Client: The target is a MaoC-like domain-containing protein from Paracoccaceae, and the binder is a nanobody. Residues are numbered sequentially along each chain.
Target sequence: MTLQDGSVLPLIEKTLTPVDLMAYGAATWDWYACHYNDAAARDLGLPAPFVDGQMWGAWFARQLRAHFGPQAFVKAMKLRYHAMCFAGDHVICSGVIGRVQQRNDGHELEVTQQIEKSGTRVATCTSVVLLPKHSALKEGLRT
Starting nanobody: QVQLVESGGGLVQPGRSLRLSCAASGYLSSNVLMAWYRQAPGKQRELVASISSLGYTTYADSVKGRFTISRDNGKNTVYLQMNSLKPEDTAVYYCNVNRPGYWGQGTQVTVSS

Predicted complex (target, then binder):
């Protein structure tokens, strides 16, 4: 794991399916029909079911946890939504560590992430991640 | 720290071809998005093509059918084959990894009769 400024996070990417949108709705009990039903989306003038923007927050959190591990604490996440995204779109979540500051209680990282489709920005997130000091973690994890 | 170095630019006549290369120095995971952008004088930098770690590609409408992006994950190198070049393709071409991540210094491509 690299803690240097400008380090990149491994991608998360997928071609979205209606099932992906339904799985998010089931997990959060968000059954708003325009997220999974073609007719409901058409009634709103949309070409297909669209992604609930809250789903991108879960993707950003997943990318952070996968890269930094379970000891990392996500202190803050600031999301911006820029464009709608639909089933059938291929989406790419990317991330970069922007700033690393050493503190008494460990490292504070600023991480910038985005979701894009076809080169167009869909959502962005700026996060503050705290990594505990290695000695505090070693003492806390002693069995 | 990763550094990106572009090469292969130059002056060519319309209708000719160029192949750009971008090599990454230092450690870089293969699970990254690699891209080419270009910027003409007085214009905004624009995406030309991108390629994901799974091989998913995106092209600007203005270059579809003429340009091909490819990558060699073993060498962390991305290429742009530019065929049927037009004067409007004249720009500085930049290599990028994981926008807004790493950027190269750019290589000039000039298409002129």
């Amino acid at each position: 794991m690299t803690l240097q400024d400008g380090s990149v996070l491994p991608l998360i990417e997928k071609t979205l399916t209606p099932v992906d949108l339904m799985a998010y709705g089931a997990a959060t009990w968000d059954w708003y029909a325009c997220h999974y039903n073609d007719a409901a989306a058409r009634d709103l003038g949309l070409p297909a079911p669209f992604v609930d923007g809250q789903m991108w927050g879960a993707w950003f959190a997943r990318q952070l946890r996968a890269h930094f591990g379970p000891q990392a604490f996500v202190k803050a996440m600031k999301l911006r939504y820029h464009a709608m995204c639909f089933a059938g779109d291929h989406v790419i979540c990317s991330g970069v560590i922007g700033r690393v500051q050493q503190r008494n209680d460990g490292h504070e990282l600023e991480v910038t992430q985005q979701i894009e489709k076809s080169g167009t920005r869909v959502a962005t997130c700026t996060s503050v991640v705290l990594l505990p000091k290695h000695s505090a973690l070693k003492e806390g994890l002693r069995t | 720290q990763v550094q990106l170095v572009e090469s292969g630019g130059g002056l060519v006549q319309p209708g000719r071809s160029l192949r750009l290369s971008c090599a990454a120095s230092g450690y870089l995971s293969s699970n990254v998005l690699m891209a080419w952008y270009r910027q003409a004088p007085g214009k905004q930098r624009e995406l030309v093509a991108s390629i994901s770690s799974l091989g998913y590609t995106t092209y600007a409408d203005s270059v579809k059918g003429r340009f091909t992006i490819s990558r060699d994950n073993g060498k962390n190198t991305v290429y742009l084959q530019m065929n049927s070049l037009k004067p409007e393709d004249t720009a500085v071409y930049y290599c990028n990894v994981n926008r807004p991540g790493y950027w190269g210094q750019g290589t000039q491509v000039t298409v002129s009769s």
All structures here, and the direction of every binding change, come from computation; no measurement has confirmed them.
The first change is in CDR3, where Arg99 becomes histidine. Does the R99H variant outperform the parent at binding?

Consultant: Yes, it is predicted to outperform, so His99 is carried forward. In the parent, the binder's Arg99 forms a salt bridge with the target's Glu116. His99 gives that up and makes only slight contact with the target's Val96 and Gln114. Elsewhere, the binder's Tyr102 gains contact with the target's Ser7. Losing a salt bridge would normally count against a variant, so these contacts don't explain the gain.

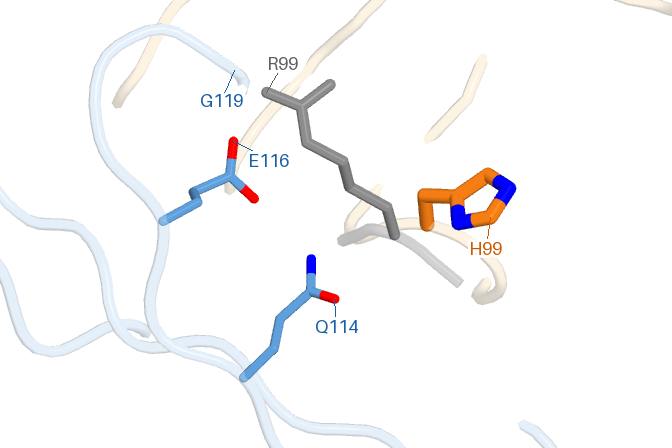
R99H beside the target's Gln114, Glu116 and Gly119, with the old side chain in gray, the new one in orange and the target in blue. Each close-up shows one of several predicted models, with close polar atoms joined by dashes; the text goes by what most predictions agree on, which may be fewer bonds.

Client: Two positions along the same loop, G101H puts an imidazole ring where glycine has no side chain. Does it improve binding to the target?

Consultant: No, it is predicted to make binding far worse, and Gly101 stays. Gly101 only grazes the target's Gly6, Val8 and Val96. His101 makes more contacts of its own, lying against Val96 and hydrogen-bonding to Thr112. But the binder's Asn98 loses its hydrogen bond to the backbone of the target's Leu9, and Tyr102 trades its contact with Ser7 for contacts with Gly6. The added bulk probably disturbs its neighbours in this version of the loop.

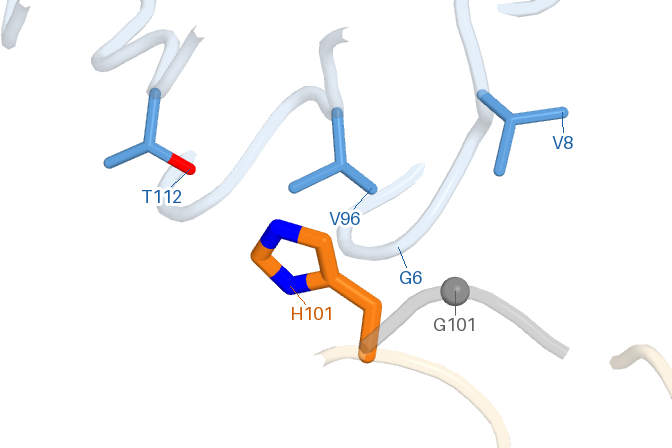
G101H with the target's Gly6, Val8, Val96 and Thr112.

Client: Between those two sits Pro100, which touches the target's Val96. What's the effect of P100F on binding?

Consultant: Positive, by prediction, and Phe100 joins His99 in the parent. The residue keeps its contact with Val96 and reaches the target's Thr112 as well. Small contacts also appear elsewhere: Ser52 with Ile92, Thr58 with Gly119, and Asn98 with Ser94. A larger, aromatic side chain likely suits this partly hydrophobic patch better than proline does.

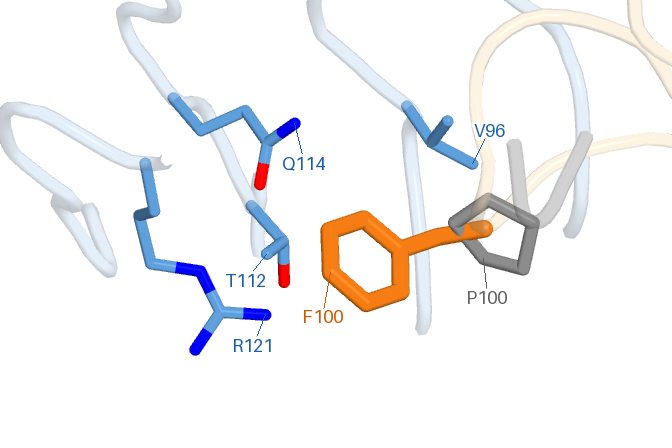
P100F with the target's Val96, Thr112, Gln114 and Arg121.

Client: Now CDR2. S52A removes a single hydroxyl. Is the variant predicted to bind the target more strongly?

Consultant: No, it appears to bind more weakly, so Ser52 stays. In the parent, Ser52 hydrogen-bonds to the target's Glu13 and touches Ile92. Ala52 still touches Ile92, and the binder's Leu33 now reaches it too, but the hydrogen bond to Glu13 is gone. Alanine's side chain cannot form one, which is the likeliest reason for the predicted loss.

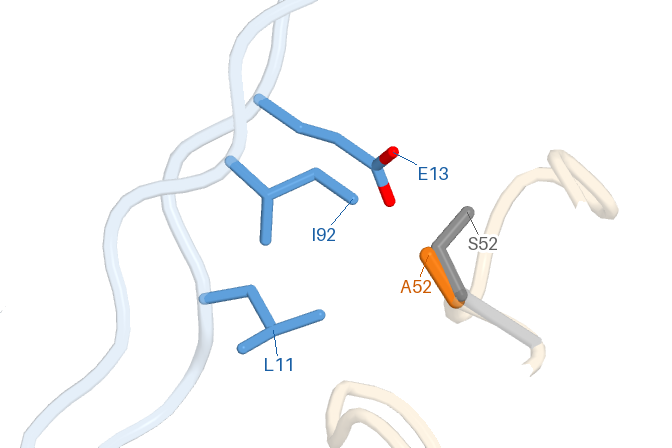
S52A with the target's Leu11, Glu13 and Ile92.

Client: Farther along CDR2, Thr58 rests against the target's Ser118 and Gly119. Would T58N be a step backward for this binder?

Consultant: No, it's more like standing still: predicted binding is about the same, and the parent keeps Thr58. Asn58 touches the same two target residues. This contact seems to depend little on whether the side chain is threonine or asparagine.

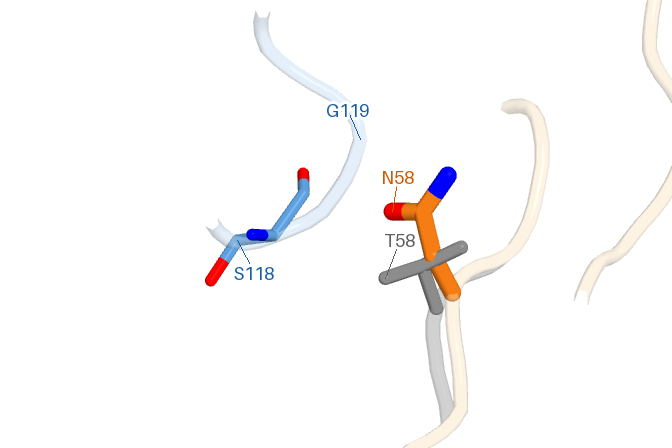
T58N with the target's Ser118 and Gly119.

Client: Two CDR2 changes come together next, Y56F and T58I. Do they make the binder–target association less stable?

Consultant: Yes, the association is predicted to become less stable, and neither change is kept. Yet Phe56 still lies against the target's His90, as Tyr56 does, and Ile58 still touches Ser118 and Gly119. Leu33 gains contact with Ile92, and the backbone of Ser53 gains a hydrogen bond to Glu13, while Asn98 loses Ser94. That mixed picture doesn't account for the result, nor does it show which change is responsible.

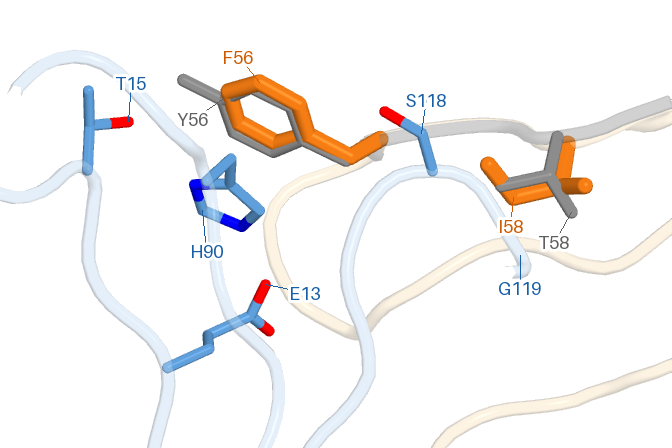
Y56F and T58I with the target's Glu13, Thr15, His90, Ser118 and Gly119.

Client: Back to CDR3. N98L swaps a polar side chain for a greasy one of similar size. Does this variant outperform the parent?

Consultant: No, it is predicted to underperform by a wide margin, so Asn98 stays. The Asn98 side chain hydrogen-bonds to the backbone of the target's Leu9 and Gly95, and also rests against Val8 and Ser94. With Leu98, the model finds no placement it can trust. Leucine cannot make those hydrogen bonds, which probably matters more than any added hydrophobic contact.

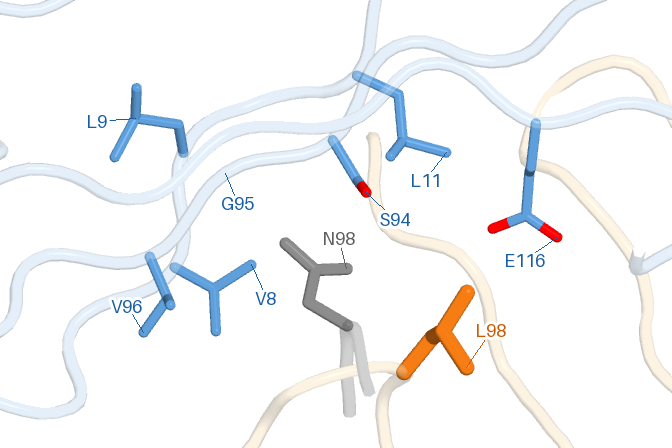
N98L with target residues including Val8, Leu9, Ser94 and Gly95.

Client: In CDR1, Leu33 sits against the target's Leu11. Does L33E improve binding?

Consultant: No, predicted binding is far worse, and Leu33 is retained. The contact in the parent is between two hydrophobic side chains. Glu33 puts a negative charge there, and the model no longer yields a dependable pose. A charged group is likely a poor partner for Leu11.

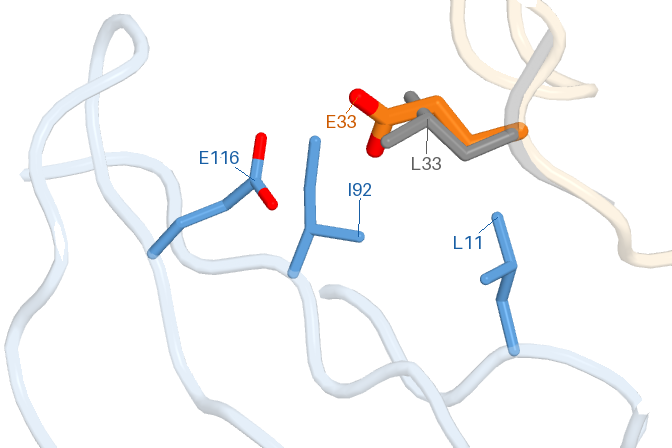
L33E, laid onto the earlier design's pose, with the target's Leu11, Ile92 and Glu116.

Client: Suppose the same position stays hydrophobic but gets larger, alongside a CDR2 change: L33F with S53N. What's the effect on binding?

Consultant: Negative, and strongly so by prediction; the parent is unchanged. Leu33 touches Leu11, while Ser53 hydrogen-bonds to the target's Glu13. With Phe33 and Asn53 together, neither contact can be placed reliably. Both new side chains are bulkier, so crowding is a plausible cause, but the pair doesn't reveal which one does the damage.

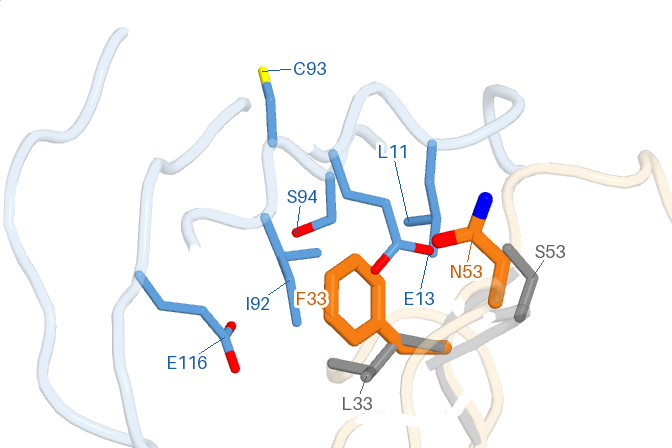
L33F and S53N, laid onto the earlier design's pose, with target residues including Leu11, Glu13 and Ile92.

Client: The next pair spans two loops: N31F in CDR1 and Y102N in CDR3. Is this variant predicted to bind the target more strongly?

Consultant: No, it appears to bind far more weakly, and both changes are dropped. Asn31 touches the target's Pro10 and Leu11 and pairs with Leu11 backbone to backbone, while its side chain adds a hydrogen bond to Leu11's backbone. Phe31 keeps the backbone pairing and Pro10 but loses the rest. Asn102 loses Tyr102's contacts with Gly6, Ser7 and Val8, and the whole pose shifts. Phenylalanine's inability to hydrogen-bond through its side chain may contribute, but the two effects can't be separated.

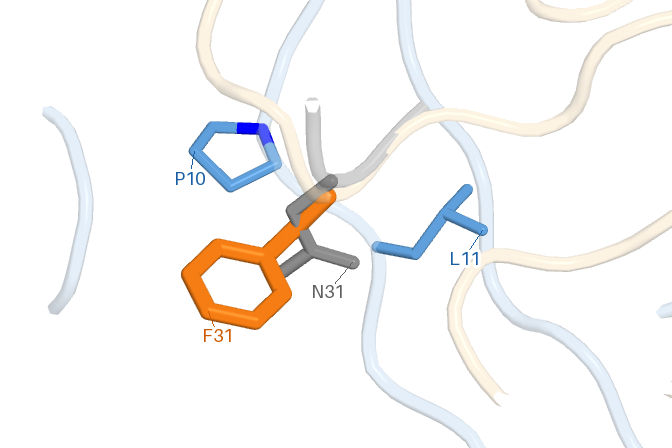
N31F with the target's Pro10 and Leu11.

Client: G101H returns, now with Phe100 beside it and paired with T58S in CDR2. Would T58S with G101H be a step backward?

Consultant: No, a step forward: predicted binding improves, and both Ser58 and His101 enter the parent. Ser58 keeps Ser118 but loses Gly119, and His101 only brushes Val96, Ile97 and Gly98. The larger difference is a shifted pose. The binder's framework start now engages the target, with Gln1 meeting Thr2 and Asp5, and Val2 pairing with Leu3 through the backbone. Tyr102 lets go of Gly6, Ser7 and Val8. The new framework contacts may outweigh that loss, though neither change can be given the credit alone.

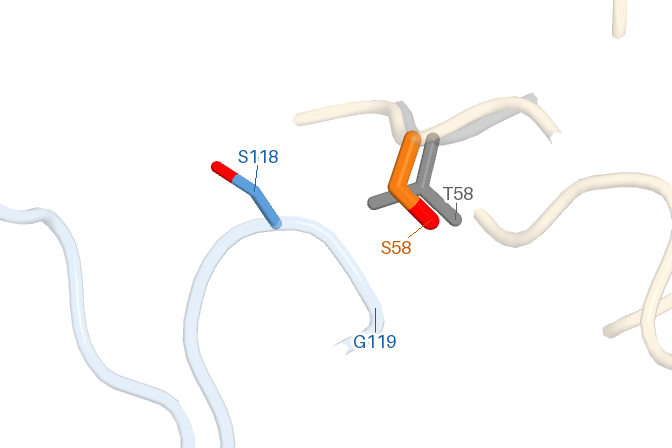
T58S with the target's Ser118 and Gly119.

Client: In this shifted pose, Phe100 touches the target's Met1, Leu3, Ser7, Val8 and Val96. Does F100H make the association less stable?

Consultant: No, predicted stability is about the same, and the parent keeps Phe100. His100 holds on to Met1, Leu3 and Val96 but leaves Ser7 and Val8. His99 gains contact with Glu116, while two hydrogen bonds in CDR2 disappear: Ser53's backbone to Glu13, and Tyr56 to Thr15. Histidine is also aromatic, which may be why enough of the contact survives.

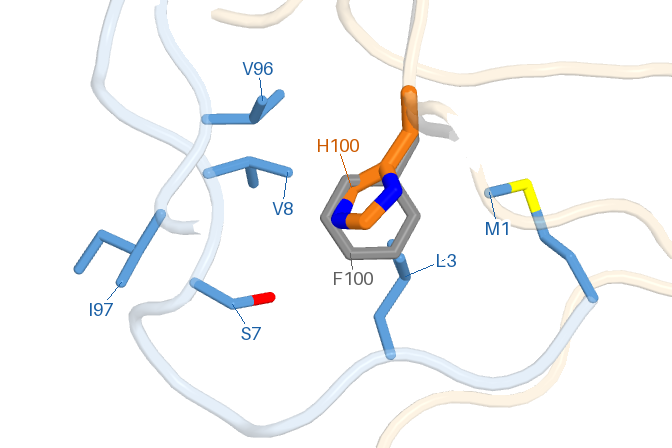
F100H with target residues including Met1, Leu3, Ser7, Val8 and Val96.

Client: Another pair: N31I in CDR1 and H99Q in CDR3. Does this variant outperform the parent?

Consultant: No, it is predicted to fall far short, so Asn31 and His99 remain. Asn31 still holds Leu11 as before, and His99 now hydrogen-bonds to the target's Gln114 and Glu116. With both replaced, the model gives no trustworthy pose. Isoleucine cannot replace the side-chain hydrogen bond of Asn31, a likely part of the problem, but glutamine's share is unknown.

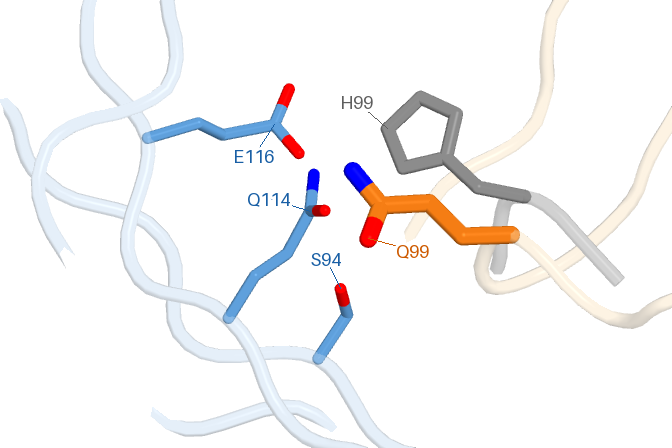
H99Q, laid onto the earlier design's pose, with the target's Ser94, Gln114 and Glu116.

Client: Tyr56 in CDR2 now hydrogen-bonds to the target's Thr15 and lies against His90. Does Y56N improve binding?

Consultant: No, it is predicted to make binding much worse, and Tyr56 stays. Neither contact can be placed with confidence once asparagine is there. Asparagine is polar but smaller and has no aromatic ring, so it probably cannot cover His90 as tyrosine does.

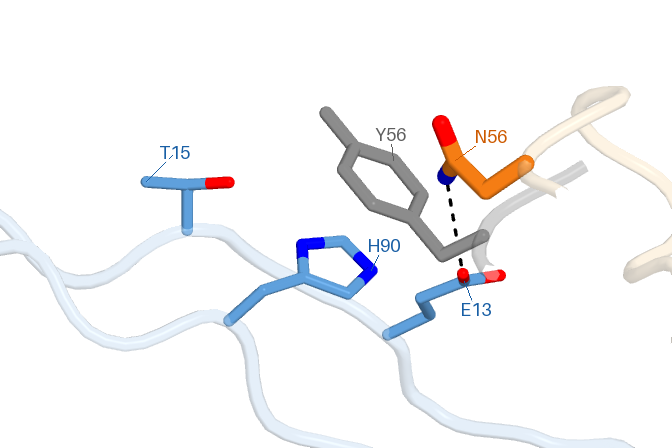
Y56N with the target's Glu13, Thr15 and His90.

Client: What about a long, charged side chain at that position, with a longer one at 58 too: Y56R with S58Q? The effect?

Consultant: Negative, with a large predicted loss; neither change is adopted. The parent's contacts, Tyr56 with Thr15 and His90 and Ser58 with Ser118, have no reliable counterpart in the variant. Arginine brings length and positive charge but no aromatic ring, which may be a poor trade here. How much Gln58 adds is unclear.

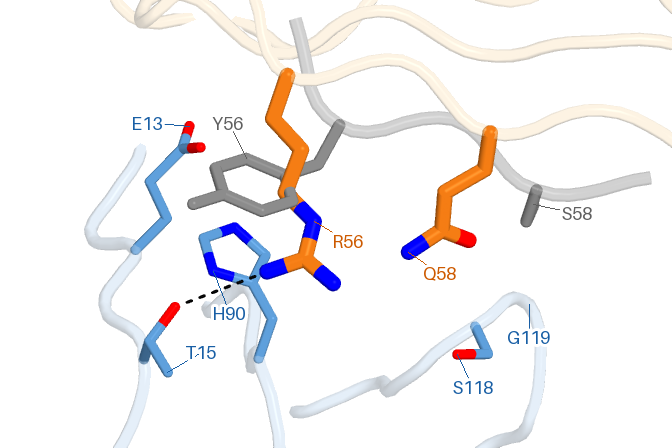
Y56R and S58Q with the target's Glu13, Thr15, His90, Ser118 and Gly119.

Client: Back to Ser52, this time keeping a polar group but making it larger. Is the S52N variant predicted to bind more strongly?

Consultant: No, it appears to bind far more weakly, so Ser52 is kept. Ser52 hydrogen-bonds to Glu13 and touches Ile92; with Asn52, no pose is dependable. Asparagine can hydrogen-bond, so its extra size is the likelier difficulty.

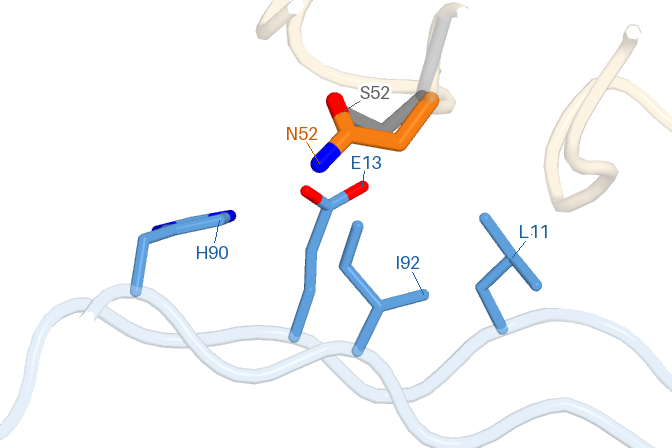
S52N, laid onto the earlier design's pose, with the target's Leu11, Glu13, His90 and Ile92.

Client: Which design stands as the overall best?

Consultant: The one that brought in T58S and G101H. It carries four changes from the start, R99H, P100F, T58S and G101H, and is predicted to bind far better than the starting nanobody.
Best design: QVQLVESGGGLVQPGRSLRLSCAASGYLSSNVLMAWYRQAPGKQRELVASISSLGYTSYADSVKGRFTISRDNGKNTVYLQMNSLKPEDTAVYYCNVNHFHYWGQGTQVTVSS

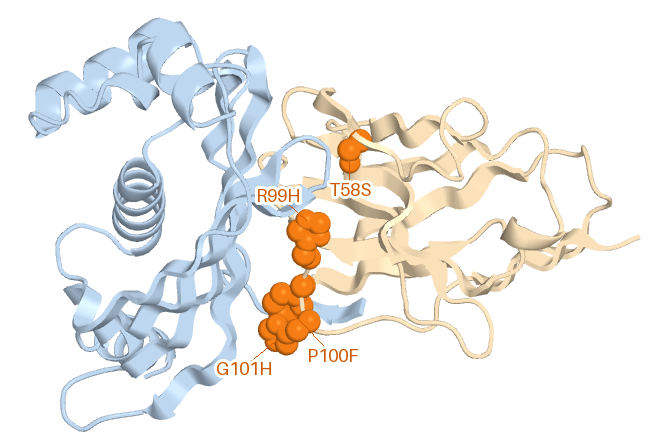
The whole complex, target in pale blue and binder in pale orange, with the side chains that differ from the start as orange spheres.

Client: So what does this target want from a binder?

Consultant: The predictions favor small, exact polar contacts around a few hydrophobic ones. At 52, keep serine: alanine loses the bond to Glu13, and asparagine fares worse still. At 98, keep asparagine, whose side chain holds the backbone of Leu9 and Gly95; leucine fails there. At 33, keep leucine against Leu11 and avoid charge; phenylalanine also looks risky, though it was tried only alongside S53N.

At 56, tyrosine is favored for His90 and Thr15, and asparagine is a poor substitute. At 31, asparagine looks valuable for gripping Leu11, but both of its replacements came with other changes. At 100, an aromatic side chain suits the patch around Met1, Leu3 and Val96, with phenylalanine and histidine about equal.

Some positions are looser or less certain. Position 58 accepts threonine or asparagine equally, and serine works within the best design. At 99, histidine is favored over arginine, for reasons the contacts leave open. Histidine at 101 depends on its surroundings: it hurts beside Pro100, yet belongs to the best design beside Phe100 and Ser58. Judge that position again whenever its neighbours change.